# Refining a minibinder against Apibacter GldH

The starting design is a 65-residue minibinder against the gliding motility lipoprotein GldH from Apibacter.

Starting design: QSEKKHYSPTELALAMLAYDYLHGLLKDQPRPGEEDDDEDVIEFDPNDPETQRLFRIYEQYQAQQ

Target sequence: MKKIVSFFILVTFLSQCKNNYEFSEVKNINNTWLKTDTLKFNVKIKNPQEKKNINFIVRNNNEYPFMNIYFFVQIKKGDTIIQKMDTVNYNLSDVTGKWLGKGMGEVKEIYYRYKENFSFPKEGDYTISIVQGMRKDTLVGIEDFGVSIE

Folding the sequences together gives this model.
């Protein structure tokens, strides 16, 4: 009984790790983020009846010149707007310049909750588009940007 | 039956940046000790025809349901 149950649970867990309970993708920006570089995340939603949390992952280095970062965010399904472009503002450092992200080296990582209990209206493929919202044509100091959905 | 305009994310972002900055909704917050390099700074003048074009994009986009 215990051996069979343990084996079944392990196999089931491994099979389910690749399901749509989690989306997670990180894109390498490599220190320079042009205003014209739109990040696009292709997300497949299989269980639209379940509300989702949408998180952003940001990894910065010591060259980032601001305490905050703005993003413009849009969600579409094909040509249909699901979330009209909105503006979010997140802090990367406190007022003294100390980074809020975590890491042992020069690169710090922080998670932000973009949406809580978000409803995707249908099963299928969505595009989440991100544009950096600072007044820089070229924004320096961001290594990676990611999206996770749970 | 008005036609919906398609705007690229880059166009929309620039329009929203111009609108939000000139209405005091956004502010760059330099880290302590960071004196900026002005070379890549995007500036908006409300009397400039390009800024007025961006405002029209913003309003047209917001009017679409």
């Amino acid at each position: 009984m215990k051996k069979i149950v343990s084996f079944f649970i392990l196999v089931t867990f491994l099979s389910q790790c690749k399901n749509n309970y989690e989306f997670s993708e990180v894109k390498n920006i490599n220190n320079t983020w042009l205003k014209t570089d739109t990040l696009k995340f292709n997300v497949k939603i299989k269980n639209p009846q379940e509300k989702k949390n949408i998180n952003f992952i940001v990894r910065n280095n010591n060259e980032y010149p601001f305490m905050n970062i703005y993003f413009f965010v849009q969600i579409k399904k094909g040509d249909t707007i699901i979330q009209k472009m909105d503006t979010v503002n997140y802090n990367l450092s406190d007022v003294t310049g100390k980074w809020l992200g975590k890491g042992m080296g020069e690169v710090k990582e922080i998670y932000y909750r973009y949406k809580e209990n978000f409803s995707f209206p249908k099963e299928g493929d969505y595009t989440i588009s991100i544009v950096q919202g600072m007044r820089k044509d070229t924004l320096v100091g961001i290594e990676d940007f990611g999206v996770s959905i749970e | 039956q008005s036609e919906k305009k398609h705007y690229s994310p880059t166009e929309l972002a620039l329009a929203m940046l111009a609108y939000d900055y000139l209405h005091g909704l956004l502010k760059d917050q330099p880290r302590p000790g960071e004196e900026d390099d002005d070379e890549d700074v995007i500036e908006f003048d409300p009397n400039d025809p390009e800024t007025q074009r961006l405002f029209r994009i913003y309003e047209q986009y917001q009017a679409q349901q």

The binder's first helix lies across target strand residues F72, T87, S129 and V131. A long loop then follows target P65 to Y70 and passes target R135 to D137, while the second helix sets binder Y61 against target I81, K84 and M85. All structures and outcomes here are computed predictions, not measurements.

Each variant is compared with the parent sequence, the best design up to that point.

## Variant 1

Q: What follows from P to G at position 9, L to R at position 12 and Q to S at position 29?

A: Predicted binding is greatly reduced, and the parent sequence stays. In the parent, binder P9 rests on target T38 and S129, binder L12 on target M85, and binder Q29 on target M67 and N68. The variant cannot be placed reliably, so contacts cannot show which replacement is responsible.

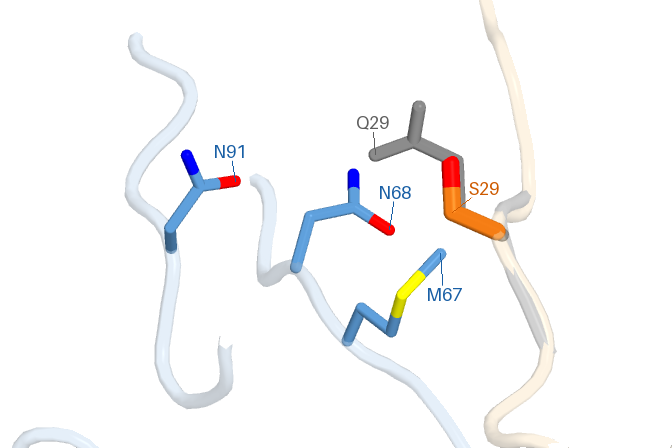
Q to S at position 29 beside target M67, N68 and N91, with the old side chain gray, the new one orange and target residues blue. The close-ups each come from a single predicted structure, whose polar contacts are dashed; the text follows the consensus of the predictions, so the two can differ.

## Variant 2

Q: What does V to T at position 41 do?

A: Predicted binding is improved, and this becomes the parent sequence. Valine only grazes target R135 and K136, whereas threonine lies against the arginine and hydrogen-bonds to the lysine. A hydroxyl probably suits this charged loop better than a methyl group, even though binder D40 loses its backbone bond to target D137.

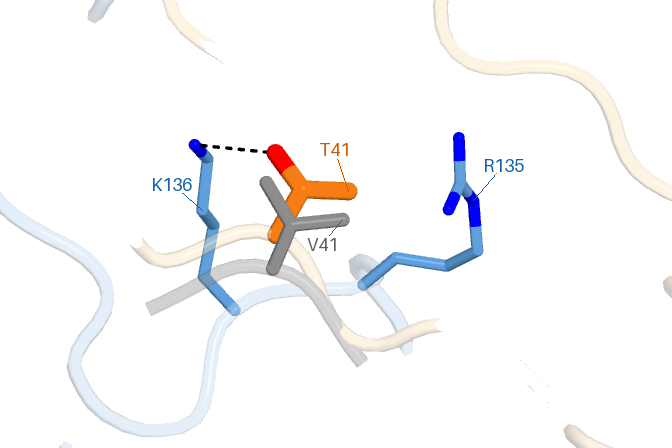
V to T at position 41, with target R135 and K136.

## Variant 3

Q: How does P to V at position 9 fare?

A: It is predicted to be neutral and is not kept. Valine touches target T38 and S129 as proline does, suggesting that either compact nonpolar side chain serves here in the first helix.

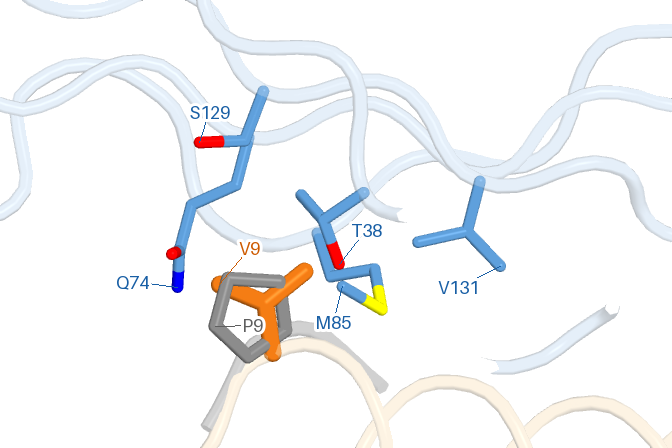
P to V at position 9, with target T38, S129 and V131.

## Variant 4

Q: What happens with T to G at position 10, M to Q at position 16 and L to Y at position 17?

A: Predicted binding is essentially unchanged, so the parent sequence stays. Glycine gives up threonine's contact with target T36 and hydrogen bond to target T38. Glutamine keeps target F72 but leaves target M85 and D86, while tyrosine adds a hydrogen bond to the backbone of target R135. Gains and losses along the helix may cancel.

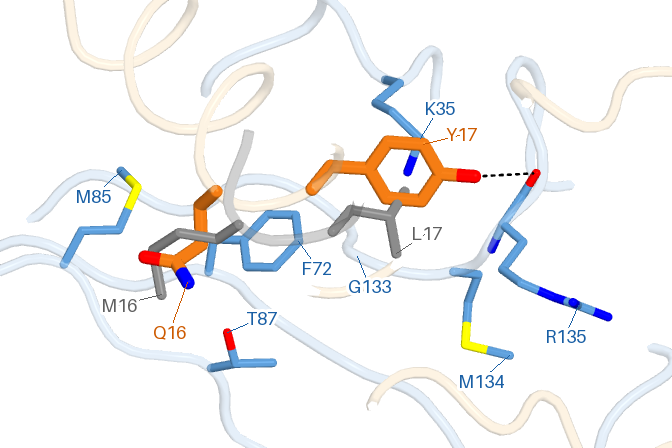
L to Y at position 17 and M to Q at position 16, with target K35, F72, M85 and R135.

## Variant 5

Q: What comes of P to V at position 9, T to E at position 10 and D to N at position 28?

A: The combination is predicted to be neutral and is set aside. Valine keeps proline's contacts, and glutamate still hydrogen-bonds to target T38 but leaves target T36. In the loop, uncharged asparagine trades aspartate's salt bridge with target R135 for packing and a hydrogen bond at target M134.

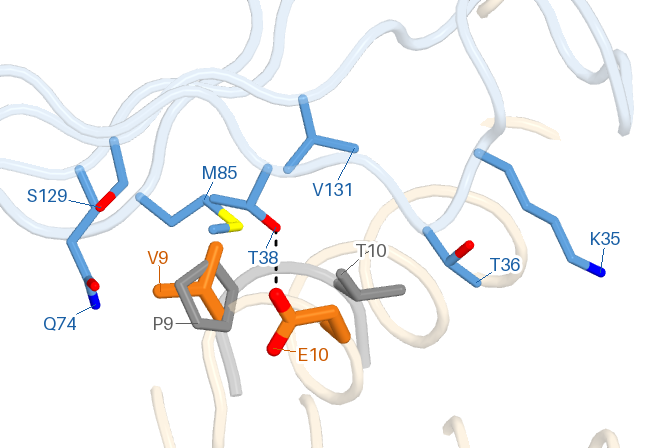
P to V at position 9 and T to E at position 10, with target T36, T38 and S129.

## Variant 6

Q: How do H to K at position 6, T to S at position 10 and D to V at position 20 affect the design?

A: Predicted affinity is lower, and the parent sequence stands. Lysine gains a salt bridge with target D79, but serine lacks threonine's hydrogen bond to target T38. Valine has no stable contact where aspartate brushes target F72 and T87. Serine and valine are also poor helix formers, which may contribute, though no replacement is isolated.

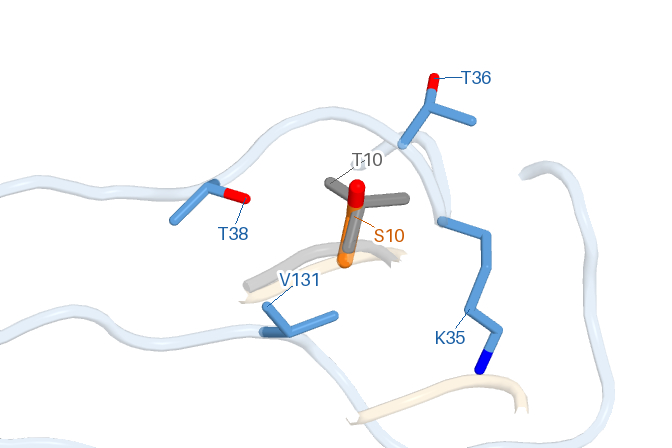
T to S at position 10, with target T36 and T38.

## Variant 7

Q: What results from Q to K at position 29, E to G at position 34 and I to F at position 42?

A: Predicted binding is reduced, so none is kept. Binder positions 29 and 42 retain their partners, but glycine loses glutamate's contact with target P65, and binder R31 stops packing against target P65 and M67. A more flexible loop is one possible cause.

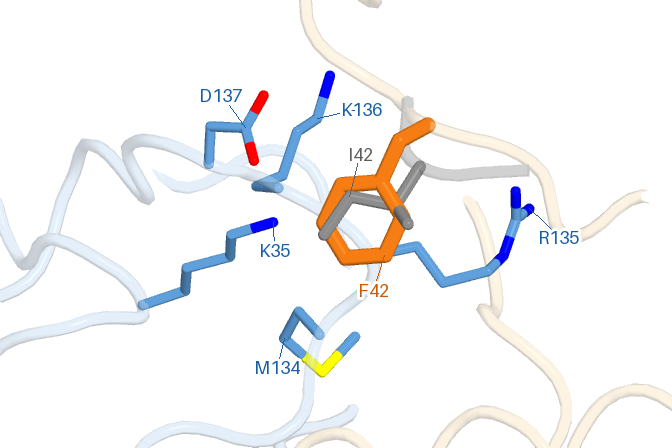
I to F at position 42, with target K35, R135, K136 and D137.

## Variant 8

Q: What happens with P to V at position 9, M to Q at position 16 and D to N at position 28?

A: Predicted affinity is higher, and all three enter the parent sequence. Valine keeps proline's contacts, and glutamine stays on target F72 and M85 while leaving target D86. Asparagine again exchanges the salt bridge to target R135 for a hydrogen bond to the backbone of target M134, and binder L26 gains contacts with target F72 and R135. Each replacement also appears in an earlier neutral variant, so the benefit may depend on their combination.

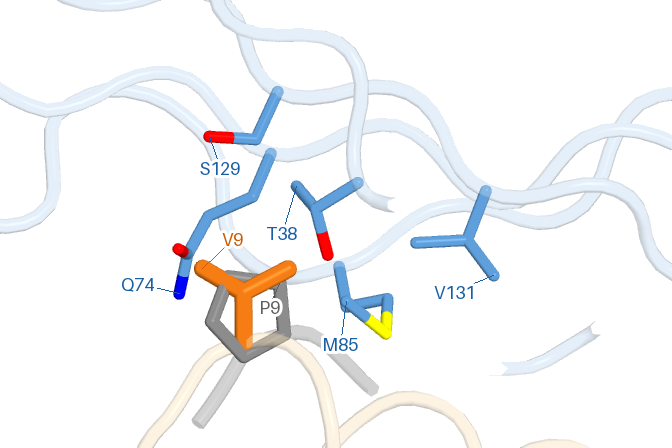
P to V at position 9, with target T38, M85 and S129.

## Variant 9

Q: What is the effect of Q to Y at position 16?

A: It is predicted to be deleterious, and glutamine stays. Both side chains touch target F72 and M85, so direct contacts do not explain the result. Binder V9, A13 and L17 all change contacts, hinting that the bulky ring shifts the helix.

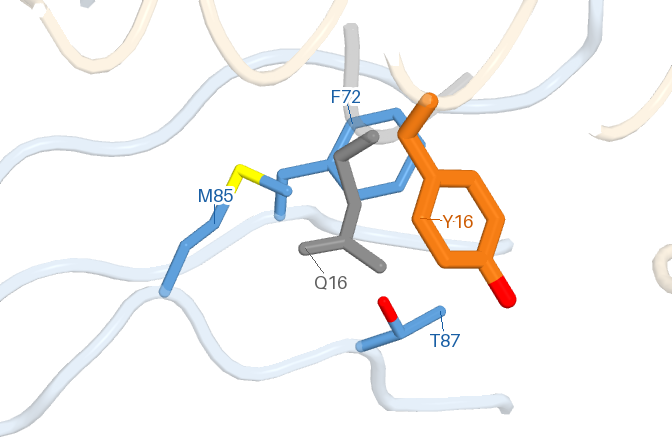
Q to Y at position 16, with target F72, M85 and T87.

## Variant 10

Q: How do L to I at position 17 and Y to F at position 61 fare?

A: Predicted affinity is much lower, and both are dropped. Isoleucine keeps target F72 and R135 but loses target G133. Lacking tyrosine's hydroxyl, phenylalanine forfeits the hydrogen bonds to target Q74 and the backbone of target M85, and touches only target I81. That loss is a plausible cause, although a beta-branched isoleucine may also strain the first helix.

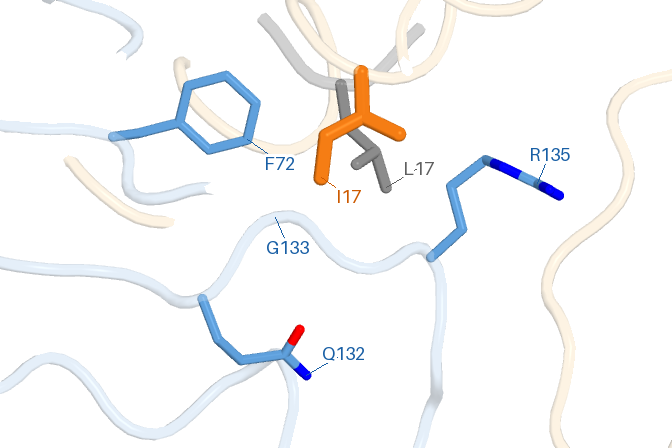
L to I at position 17, with target F72, G133 and R135.

## Variant 11

Q: What follows from D to W at position 20 and R to F at position 31?

A: The pair is predicted to be strongly deleterious, and the parent sequence stays. Tryptophan covers target Y70, F72 and T87 but lacks aspartate's hydrogen bond to that threonine. Phenylalanine remains against target F66, M67 and W99, without arginine's hydrogen bonds to the backbone of target P65 and G97. Aromatic packing apparently fails to replace these polar links, though either replacement could be responsible.

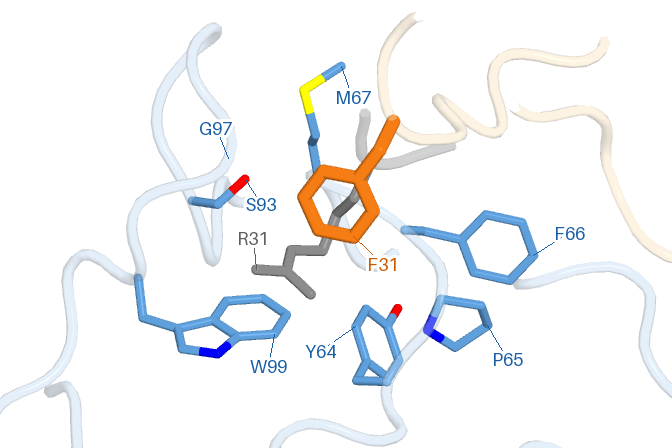
R to F at position 31, with target P65, F66, G97 and W99.

## Variant 12

Q: What does Q to L at position 62 do?

A: Predicted binding is about unchanged, and glutamine is retained. A backbone hydrogen bond to target K84 gives way to a glancing contact, so this link from the second helix seems dispensable.

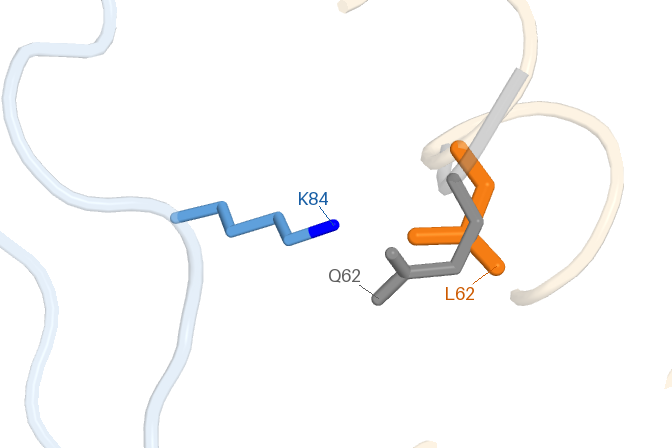
Q to L at position 62, with target K84.

## Variant 13

Q: What comes of D to Y at position 36 and I to D at position 42?

A: Predicted binding is sharply reduced, and neither is kept. Tyrosine reaches target F66, whereas the original aspartate only skims target K136. At position 42, aspartate keeps the backbone bonds to target R135 and forms a salt bridge with target K35, but loses isoleucine's packing against target K136 and D137. Its charge also lies close to target D137, so repulsion and lost packing may outweigh the gains.

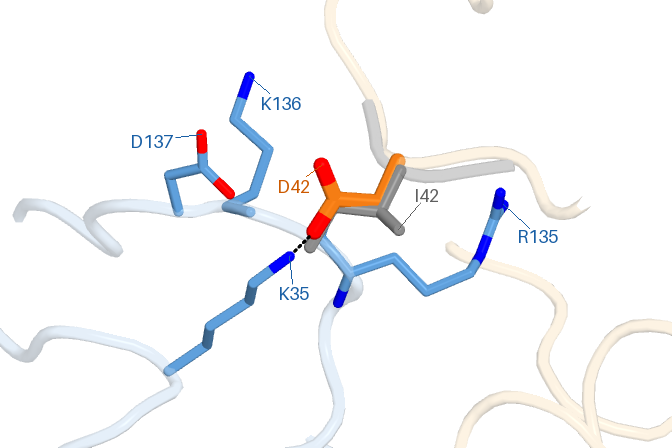
I to D at position 42, with target K35, R135, K136 and D137.

## Variant 14

Q: How do D to R at position 20 and L to M at position 26 affect the design?

A: Together they are predicted to be neutral, leaving the parent sequence in place. Arginine leans on target T87 instead of hydrogen-bonding to it. Methionine keeps target Y70 and F72, exchanging target R135 for target T87. Position 20 thus appears not to need a negative charge.

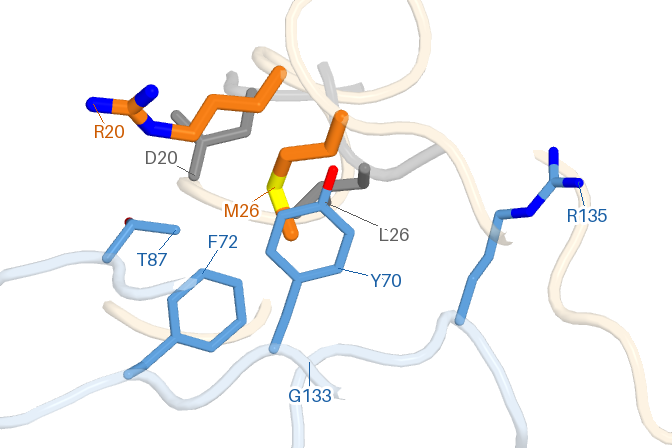
L to M at position 26 and D to R at position 20, with target Y70, F72, T87 and R135.

## Variant 15

Q: What is the effect of A to G at position 13?

A: Predicted affinity is far lower, and alanine stays. Its methyl group nestles against target M85 and V131, while glycine makes only faint contact with target F72 and M85. Removing the methyl probably leaves a hydrophobic gap and may also destabilize the helix.

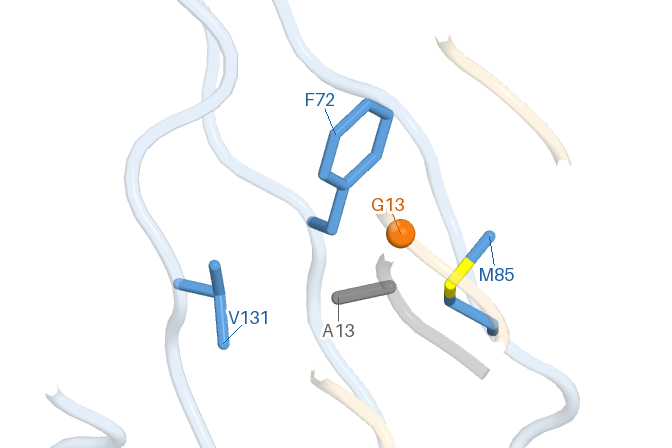
A to G at position 13, with target F72, M85 and V131.

## Variant 16

Q: What results from D to L at position 20 and L to K at position 25?

A: The pair is predicted to be beneficial and joins the parent sequence. Leucine rests against target T87 in place of aspartate's hydrogen bond, and binder Q16 now bonds to that threonine. At position 25, a leucine without stable target contact becomes a lysine that just reaches target Y70. Leucine may favor the helix and lysine a seemingly exposed loop site, but their contributions cannot be separated.

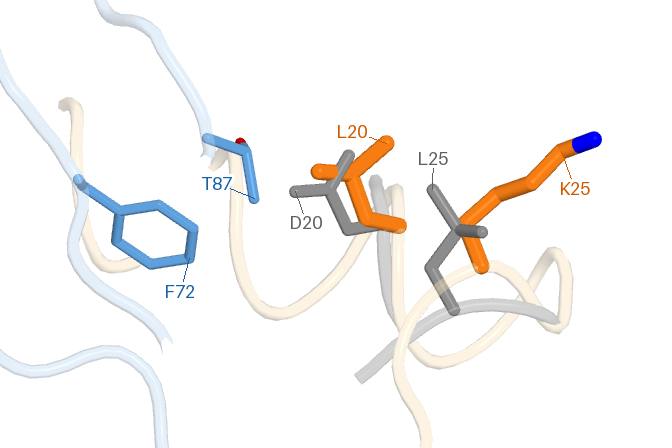
D to L at position 20 and L to K at position 25, with target F72 and T87.

## The resulting design

Variant 16 is the best overall, with predicted binding greatly improved over the start. It carries the replacements from variants 2, 8 and 16, giving binder V9, Q16, L20, K25, N28 and T41.

Final design: QSEKKHYSVTELALAQLAYLYLHGKLKNQPRPGEEDDDEDTIEFDPNDPETQRLFRIYEQYQAQQ

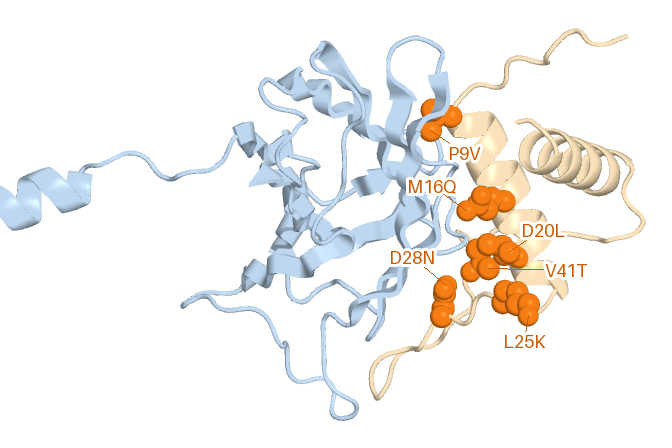
The final complex, with the target pale blue, the binder pale orange and side chains that differ from the start as orange spheres.

## What this target wants from a binder

On the first helix, the predictions favor alanine at position 13 against target M85 and V131, and glutamine over tyrosine at position 16 beside target F72. Position 9 accepts proline or valine. Leucine at position 20, over target T87, is favored in company with lysine at position 25.

In the loop, they favor a small hydrogen-bonding side chain, threonine, at position 41 beside target K136. Evidence from combined replacements is less certain, but supports asparagine at position 28, arginine at position 31 bonding to the target backbone, and hydrophobic isoleucine at position 42. It likewise supports tyrosine at position 61, with its hydroxyl available to target Q74.

The predictions argue most directly against glycine at position 13 and tyrosine at position 16. More tentatively, they disfavor phenylalanine at positions 31 and 61, and a negative charge at position 42 next to target D137.